Substitutions in a nanobody designed against a Spirurina tyrosine-protein phosphatase domain-containing protein

The target was a tyrosine-protein phosphatase domain-containing protein from Spirurina, possibly one domain of it: MNDWESLLLFVANIALRNQMKGRKSATRKKSGTDIKSNPKQPNVAKCQANARTEVERWVRRALEKGVGGLREEFLSLKRYIPEGMTTNAFQGTFESGKSRYKDVPCQDKYRVVLRWPGVTEDYIHANYIATPINEKRFICTQGPMPNSVLDFWHMVVQEESDSIVMLTNTIEKGLNKCEQYWPNDAGQTVSFGDITVSNMAVPYYKLLQYDGAIKLV

The starting nanobody, numbered sequentially along its chain, was: QVQLQESGGGLVQPGGSLRLSCAASGLISNNYVMSWYRQAPGKERELVATTESGSSTTQYADSVKGRFTISRDNAKNTVSLQMNSLKPEDTAVYYCNLLEDYPFGDYEYWGQGTQVTVSS

Structure prediction before any mutation:
Amino acid sequence: MNDWESLLLFVANIALRNQMKGRKSATRKKSGTDIKSNPKQPNVAKCQANARTEVERWVRRALEKGVGGLREEFLSLKRYIPEGMTTNAFQGTFESGKSRYKDVPCQDKYRVVLRWPGVTEDYIHANYIATPINEKRFICTQGPMPNSVLDFWHMVVQEESDSIVMLTNTIEKGLNKCEQYWPNDAGQTVSFGDITVSNMAVPYYKLLQYDGAIKLV
Amino acid sequence: QVQLQESGGGLVQPGGSLRLSCAASGLISNNYVMSWYRQAPGKERELVATTESGSSTTQYADSVKGRFTISRDNAKNTVSLQMNSLKPEDTAVYYCNLLEDYPFGDYEYWGQGTQVTVSS
């Protein structure tokens, strides 16, 4: 795998958009590109070196801060609201139960718009997140709700996601935080509308099969 | 602001029964957990029974299992604790606890407590 995308697992409960097509599902970008890459490409060797250095720096920073320091950093962040931000789709659909929290809006500009045939409601509580080199590198979304599990799988198929990083349990301290949106038992198959999801029983992570393969971490 | 109102405590003989009740008001969510805790003199507060939101799952402390039954009425946002076969060691102040779902940390609320005394 790349890699590399795996190393950016600090994003919560989202379907990752597939960025690294053409490599084995085990992943990884190993480029066969030599040093002295051709000039019109980004310098792959330099990008790979920077990535390793950045990961090491990031890990060191996290370890130096510790859990307490990371918690303080999280608490010190203020919710940024850009000038001109609108949340009309969020507000228009909140009473129909598509969003888990009233005070966690989703911006109209960056929301994932569902485009599944025969579906009239295009809202899912999900937005694209950019990296410096890719405007739609990640999708951040809430833990699916009972009435949005189907919407979630529509999004996964539509966006051709190859990985889901799940940063919540379904139940935390007795509170429902996320629906059981995937078949939990090895070999189990569940249908969500016209999408069929199978648990492929792979060690270390869940591999779900639908129209392709997706790794649930 | 959530407020919890407990009732049903009192004095009872060993082997007797009591039913505690706790009603919640001011909730902004239907996703919450209600529990009973107790604290005997000189001891730390301990979990007695809990019931989860959205499911019928219940859990009990080992010392009360089989004798106490927790039940929840979601229409009234009320939890009850039926306490049977009471023993002197069940003597304590019983507190209602509510944990309400929030995006950046769940909010926890406590009742004032109701005294249960089992006199031998």

All structures and binding effects described here were inferred by computation rather than observed.

Where p.Asn31Gln was made, the binder's predicted affinity fell sharply. Asn31 in CDR1 had hydrogen-bonded to the backbone of target Asn176, and the variant had no reliable pose. Glutamine keeps the amide but adds a carbon, suggesting that this bond depended on exact reach.

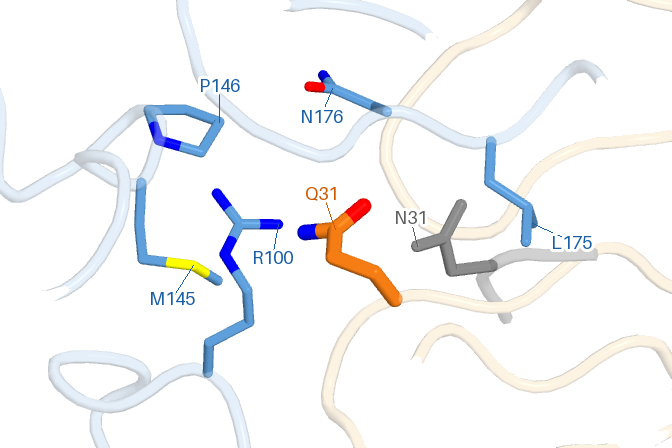
p.Asn31Gln near target Leu175 and Asn176, with the old side chain gray, the new one orange and target residues blue. In every panel, a dashed line is a polar contact in that particular model; the description keeps to bonds found in a majority of the models.

Computed scoring of p.Tyr32Trp/p.Pro103Lys/p.Phe104Pro placed it far below the working design. Binder Tyr32 had only grazed target Leu175, but in CDR3, Pro103 had rested on target Tyr101 and Val104, and Phe104 on target Phe74, Arg79 and Val104. No dependable pose remained. Disrupting this largely nonpolar patch was a plausible cause, though no single substitution could be blamed.

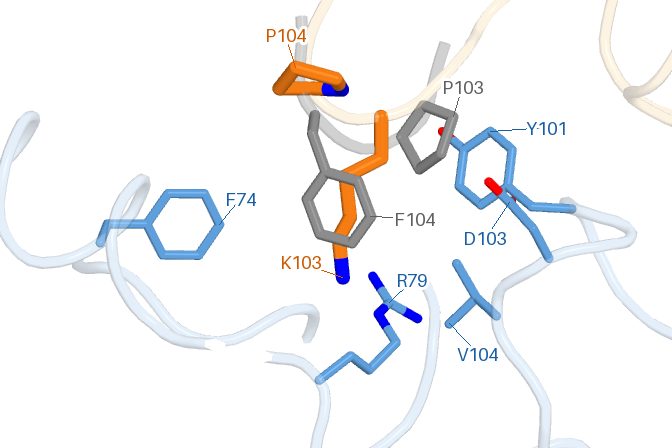
p.Pro103Lys/p.Phe104Pro near target Phe74, Arg79, Tyr101 and Val104.

What p.Tyr32Leu/p.Pro103Val/p.Asp106Met did, in the model, was greatly reduce binding. Binder Asp106 had lain against target Leu175 and formed a salt bridge with target Lys177. Methionine cannot supply that charge, and valine lacks proline's backbone constraint. Either loss might explain why the candidate could not be placed with confidence.

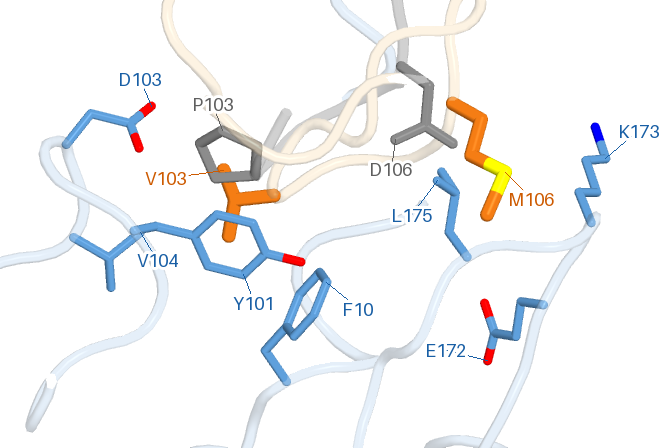
p.Pro103Val/p.Asp106Met near target Tyr101, Val104, Lys173 and Leu175.

The model's output for p.Leu99Met/p.Pro103Thr was severely impaired binding. Binder Leu99 in CDR3 had packed against target Lys173 and Leu175, and the variant found no credible pose. Both substitutions added flexibility, which may have loosened the loop.

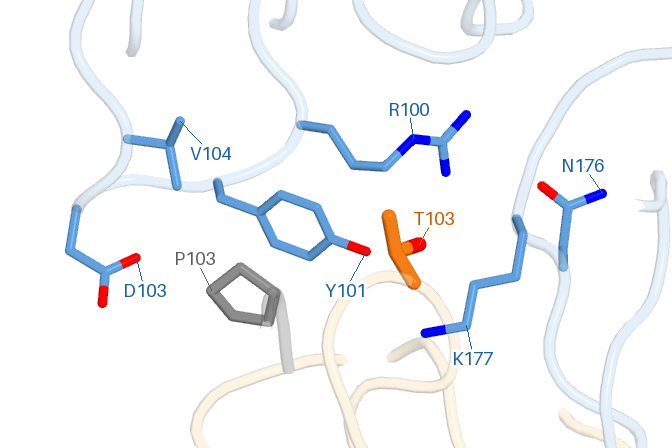
p.Pro103Thr, laid onto the earlier design's pose, near target Tyr101, Asp103 and Val104.

For p.Tyr107Lys, the prediction was an improvement in binding. Neither tyrosine nor lysine at this CDR3 position touched the target consistently, so direct contacts did not explain the gain. An effect on loop shape or charge was possible. This candidate became the working design.

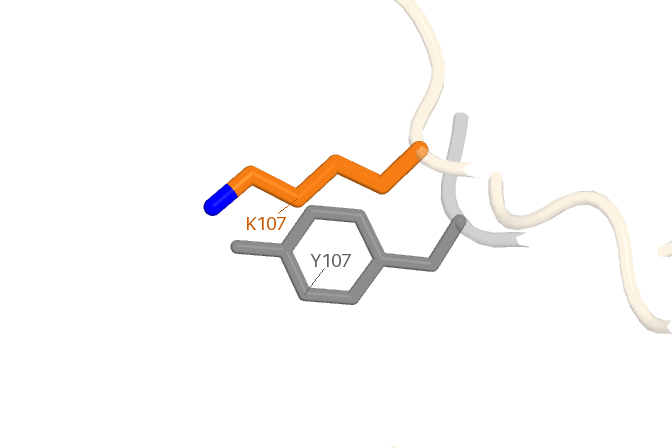
p.Tyr107Lys, with no target residue close enough to be drawn.

In this model, p.Val33Pro/p.Phe104Thr appeared to leave the binder much worse at binding. Binder Val33 in CDR1 had sat against target Gly174 and Leu175, while Phe104 in the working design lay on target Leu7 and Phe74. The pose became uncertain. Proline could have distorted the backbone, and threonine offers little surface to such hydrophobic partners.

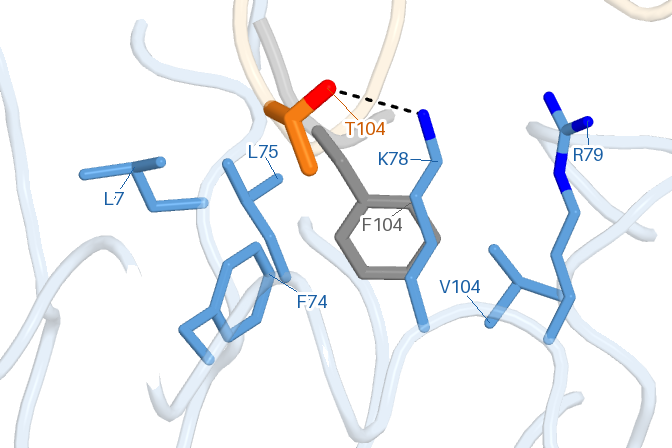
p.Phe104Thr near target Leu7, Phe74 and Val104.

With p.Val33Tyr/p.Ser55Ala/p.Pro103Tyr in place, predicted affinity dropped. Binder Tyr103 kept proline's partners and added hydrogen bonds to target Lys78 and Asp103, while Ala55 in CDR2 reached target Ile171. The pose shifted, bringing binder Asn30 to target Phe94 and Ser99. However, binder residues 33 and 52 lost their packing on target Gly174, and Leu99 left target Lys173. The new contacts apparently did not make up for the weakened hold on that loop.

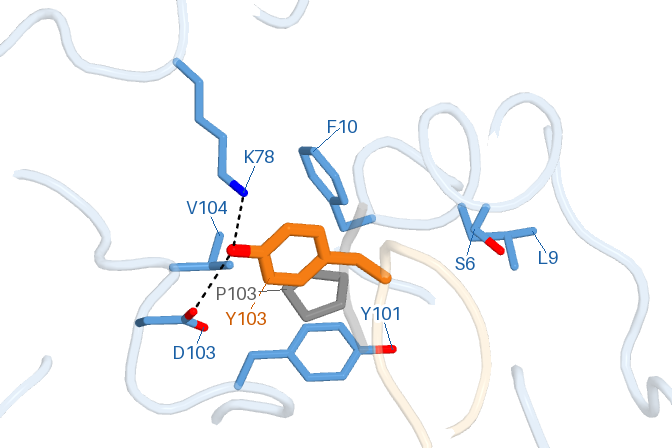
p.Pro103Tyr near target Lys78, Tyr101, Asp103 and Val104.

The model ranked p.Gly54Arg/p.Ser55Thr/p.Asp101Glu well beneath the working design, by a large margin and without a trustworthy pose. Binder Gly54 and Ser55 had made little or no contact. Binder Asp101, by contrast, had hydrogen-bonded to target Tyr101, packed against it and Leu175, and paired with target Lys177. Glutamate keeps the charge but may have overreached, although the CDR2 substitutions could also have contributed.

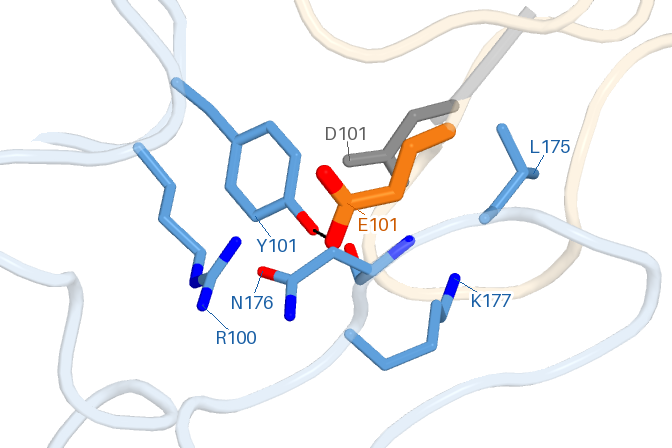
p.Asp101Glu near target Tyr101, Leu175 and Lys177.

The computed effect of p.Asp101Tyr was a large reduction in binding. A bulky, neutral ring replaced the carboxylate that had linked target Tyr101 and Lys177, and no convincing pose emerged. Made alone, this substitution supported the inference that the site needed a short acidic side chain.

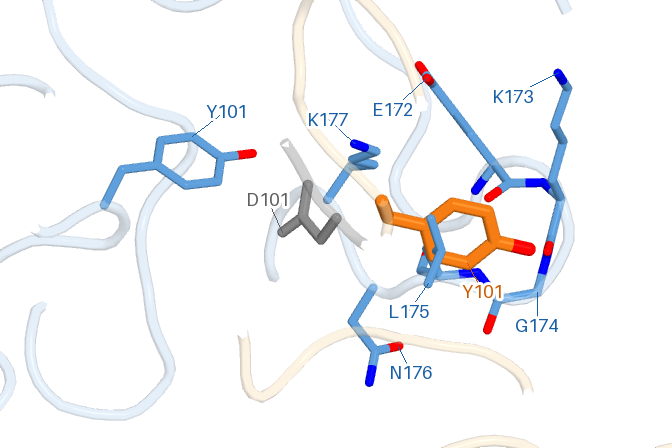
p.Asp101Tyr, laid onto the earlier design's pose, near target Tyr101, Leu175 and Lys177.

For p.Asn31Tyr, the model returned heavily impaired binding. The variant could not be positioned reliably, and tyrosine was probably too large to reproduce the hydrogen bond to the target's Asn176 backbone. Like glutamine, it pointed to little room for a longer side chain.

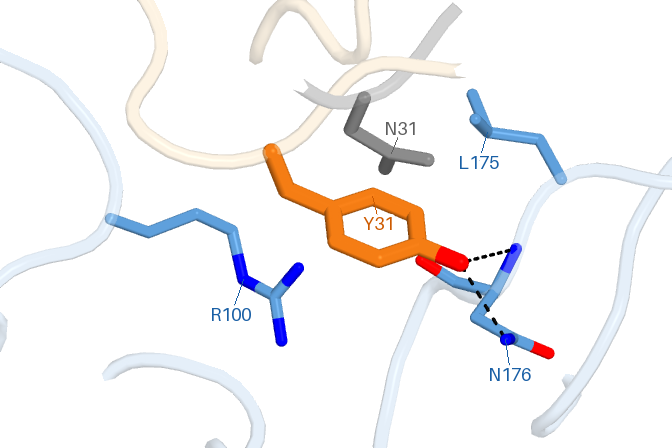
p.Asn31Tyr near target Arg100, Leu175 and Asn176.

Against the target, p.Leu99Tyr was a predicted impairment. Binder Tyr99 still packed on target Lys173 and Leu175, so the contacts alone did not account for the decline. A flat ring may have fitted there less well than branched leucine.

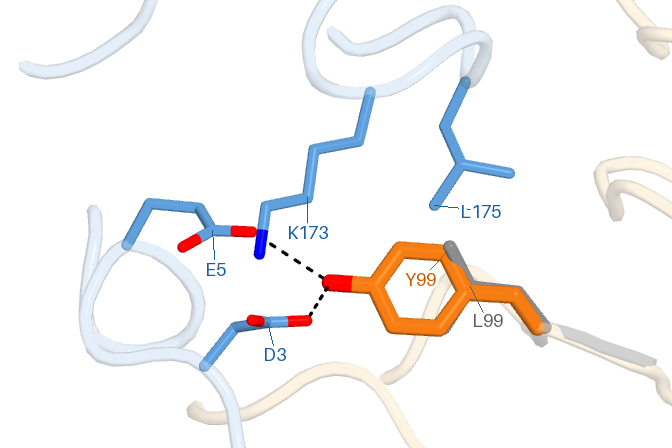
p.Leu99Tyr near target Lys173 and Leu175.

In the model, p.Gly54Lys/p.Ser55Tyr seemed to leave binding about where it was. Binder Tyr55 packed on target Asn176 and hydrogen-bonded to it and Glu179, whereas Lys54 found no lasting partner. The exposed hydrogen bonds may have offered little over bonds to water, or the substitutions may have offset each other. The working design was retained.

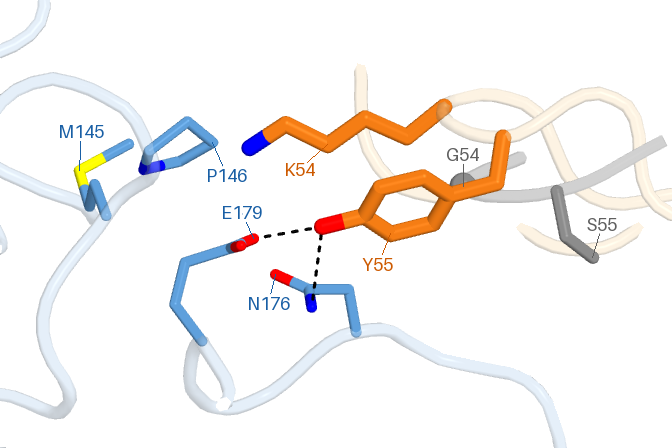
p.Gly54Lys/p.Ser55Tyr near target Asn176 and Glu179.

When p.Glu52Ser/p.Gly54Leu was introduced, predicted affinity climbed. Binder Leu54 packed against target Asn176, which glycine had only brushed, while Ser52 made less contact with target Gly174 than glutamate had. The added nonpolar surface or the removal of a charge from the interface could have helped. Both substitutions were carried forward.

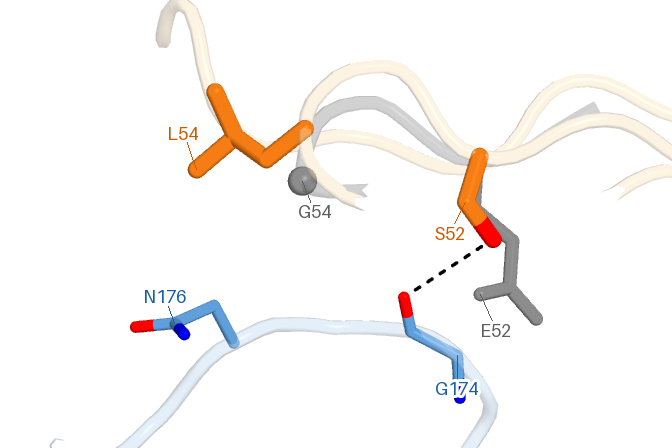
p.Glu52Ser/p.Gly54Leu near target Gly174 and Asn176.

Computation put p.Tyr32Val/p.Ser52Thr/p.Tyr102Ile above the working design. Binder Thr52, one methyl group larger than serine, restored packing on target Gly174, while Val32 remained marginal at target Leu175. Binder Tyr102 had only skimmed the target, but the backbones of Ile102 and Gly105 now hydrogen-bonded to target Lys177. Binder Asp106 left target Leu175 and Lys177 for a salt bridge with Lys173, and binder Phe104 lost a contact with target Phe10. Engaging both lysines plausibly helped, though no substitution was isolated. All three entered the working design.

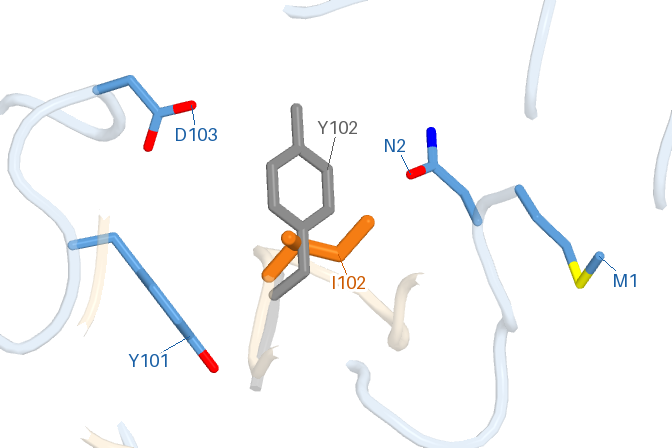
p.Tyr102Ile near target Tyr101 and Asp103.

What p.Val32Tyr/p.Thr52Arg/p.Ile102Tyr was predicted to do was reduce binding. Binder Arg52 still packed on target Gly174, and Tyr32 stayed peripheral. With both tyrosines restored, the backbone bonds from binder residues 102 and 105 to target Lys177 disappeared, and binder Asp106 returned from target Lys173 to Leu175 and Lys177. This reversal supported the value of the rearranged CDR3 contacts, although arginine's charge near the target's lysines may also have hurt.

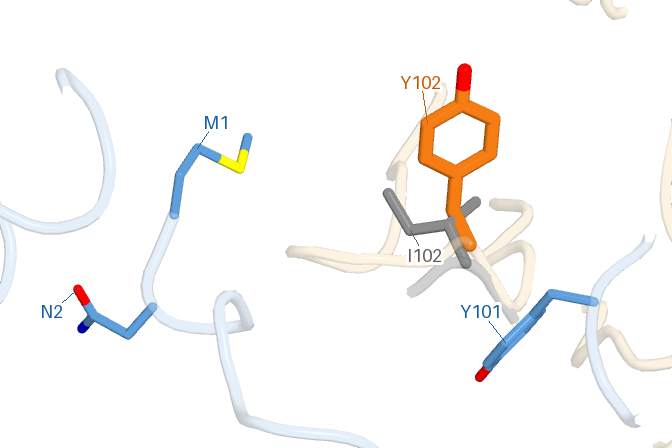
p.Ile102Tyr near target Met1, Asn2 and Tyr101.

The best design overall carried p.Tyr32Val/p.Glu52Thr/p.Gly54Leu/p.Tyr102Ile/p.Tyr107Lys. It was predicted to bind far better than the starting nanobody, with moderate confidence in the modelled interface. Its sequence was: QVQLQESGGGLVQPGGSLRLSCAASGLISNNVVMSWYRQAPGKERELVATTTSLSSTTQYADSVKGRFTISRDNAKNTVSLQMNSLKPEDTAVYYCNLLEDIPFGDKEYWGQGTQVTVSS

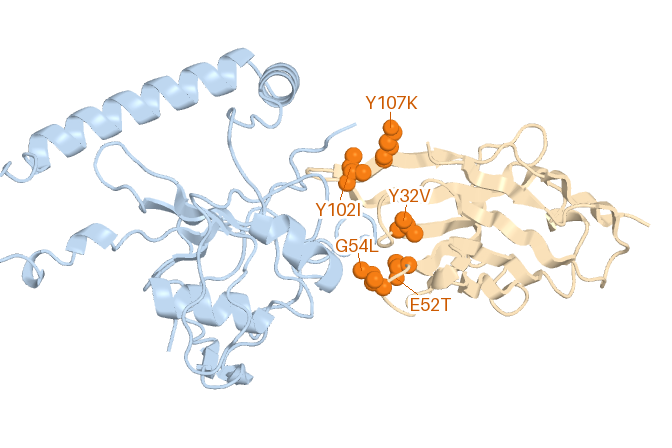
The whole final complex, with the target pale blue, the binder pale orange and side chains that differ from the start as orange spheres.

The predictions favored a binder that closely held the target loop from Lys173 to Lys177. Single substitutions gave the clearest support for a short amide at binder position 31, bonding to the target's Asn176 backbone, a short acid at 101, linking target Tyr101 and Lys177, and leucine at 99, against target Lys173 and Leu175.

Combined substitutions suggested further preferences. Compact binder Val33 and Thr52 suited target Gly174, and Leu54 covered target Asn176. Binder Pro103 rested on target Tyr101 and Val104, and aromatic Phe104 on target Phe74 and, in the best design, Leu8. Binder Val32 and Ile102 accompanied the favored arrangement, in which the CDR3 backbone met target Lys177 and acidic Asp106 met Lys173. Binder Lys107 was favored without any steady contact.

The predictions argued against longer side chains at binder positions 31 and 101, tyrosine at 99 and, less conclusively, replacing Val33, Pro103, Phe104 or Asp106. Extra hydrogen bonds elsewhere brought no predicted gain in the candidates that added them, least of all when the hold on the target's Lys173 to Lys177 loop weakened.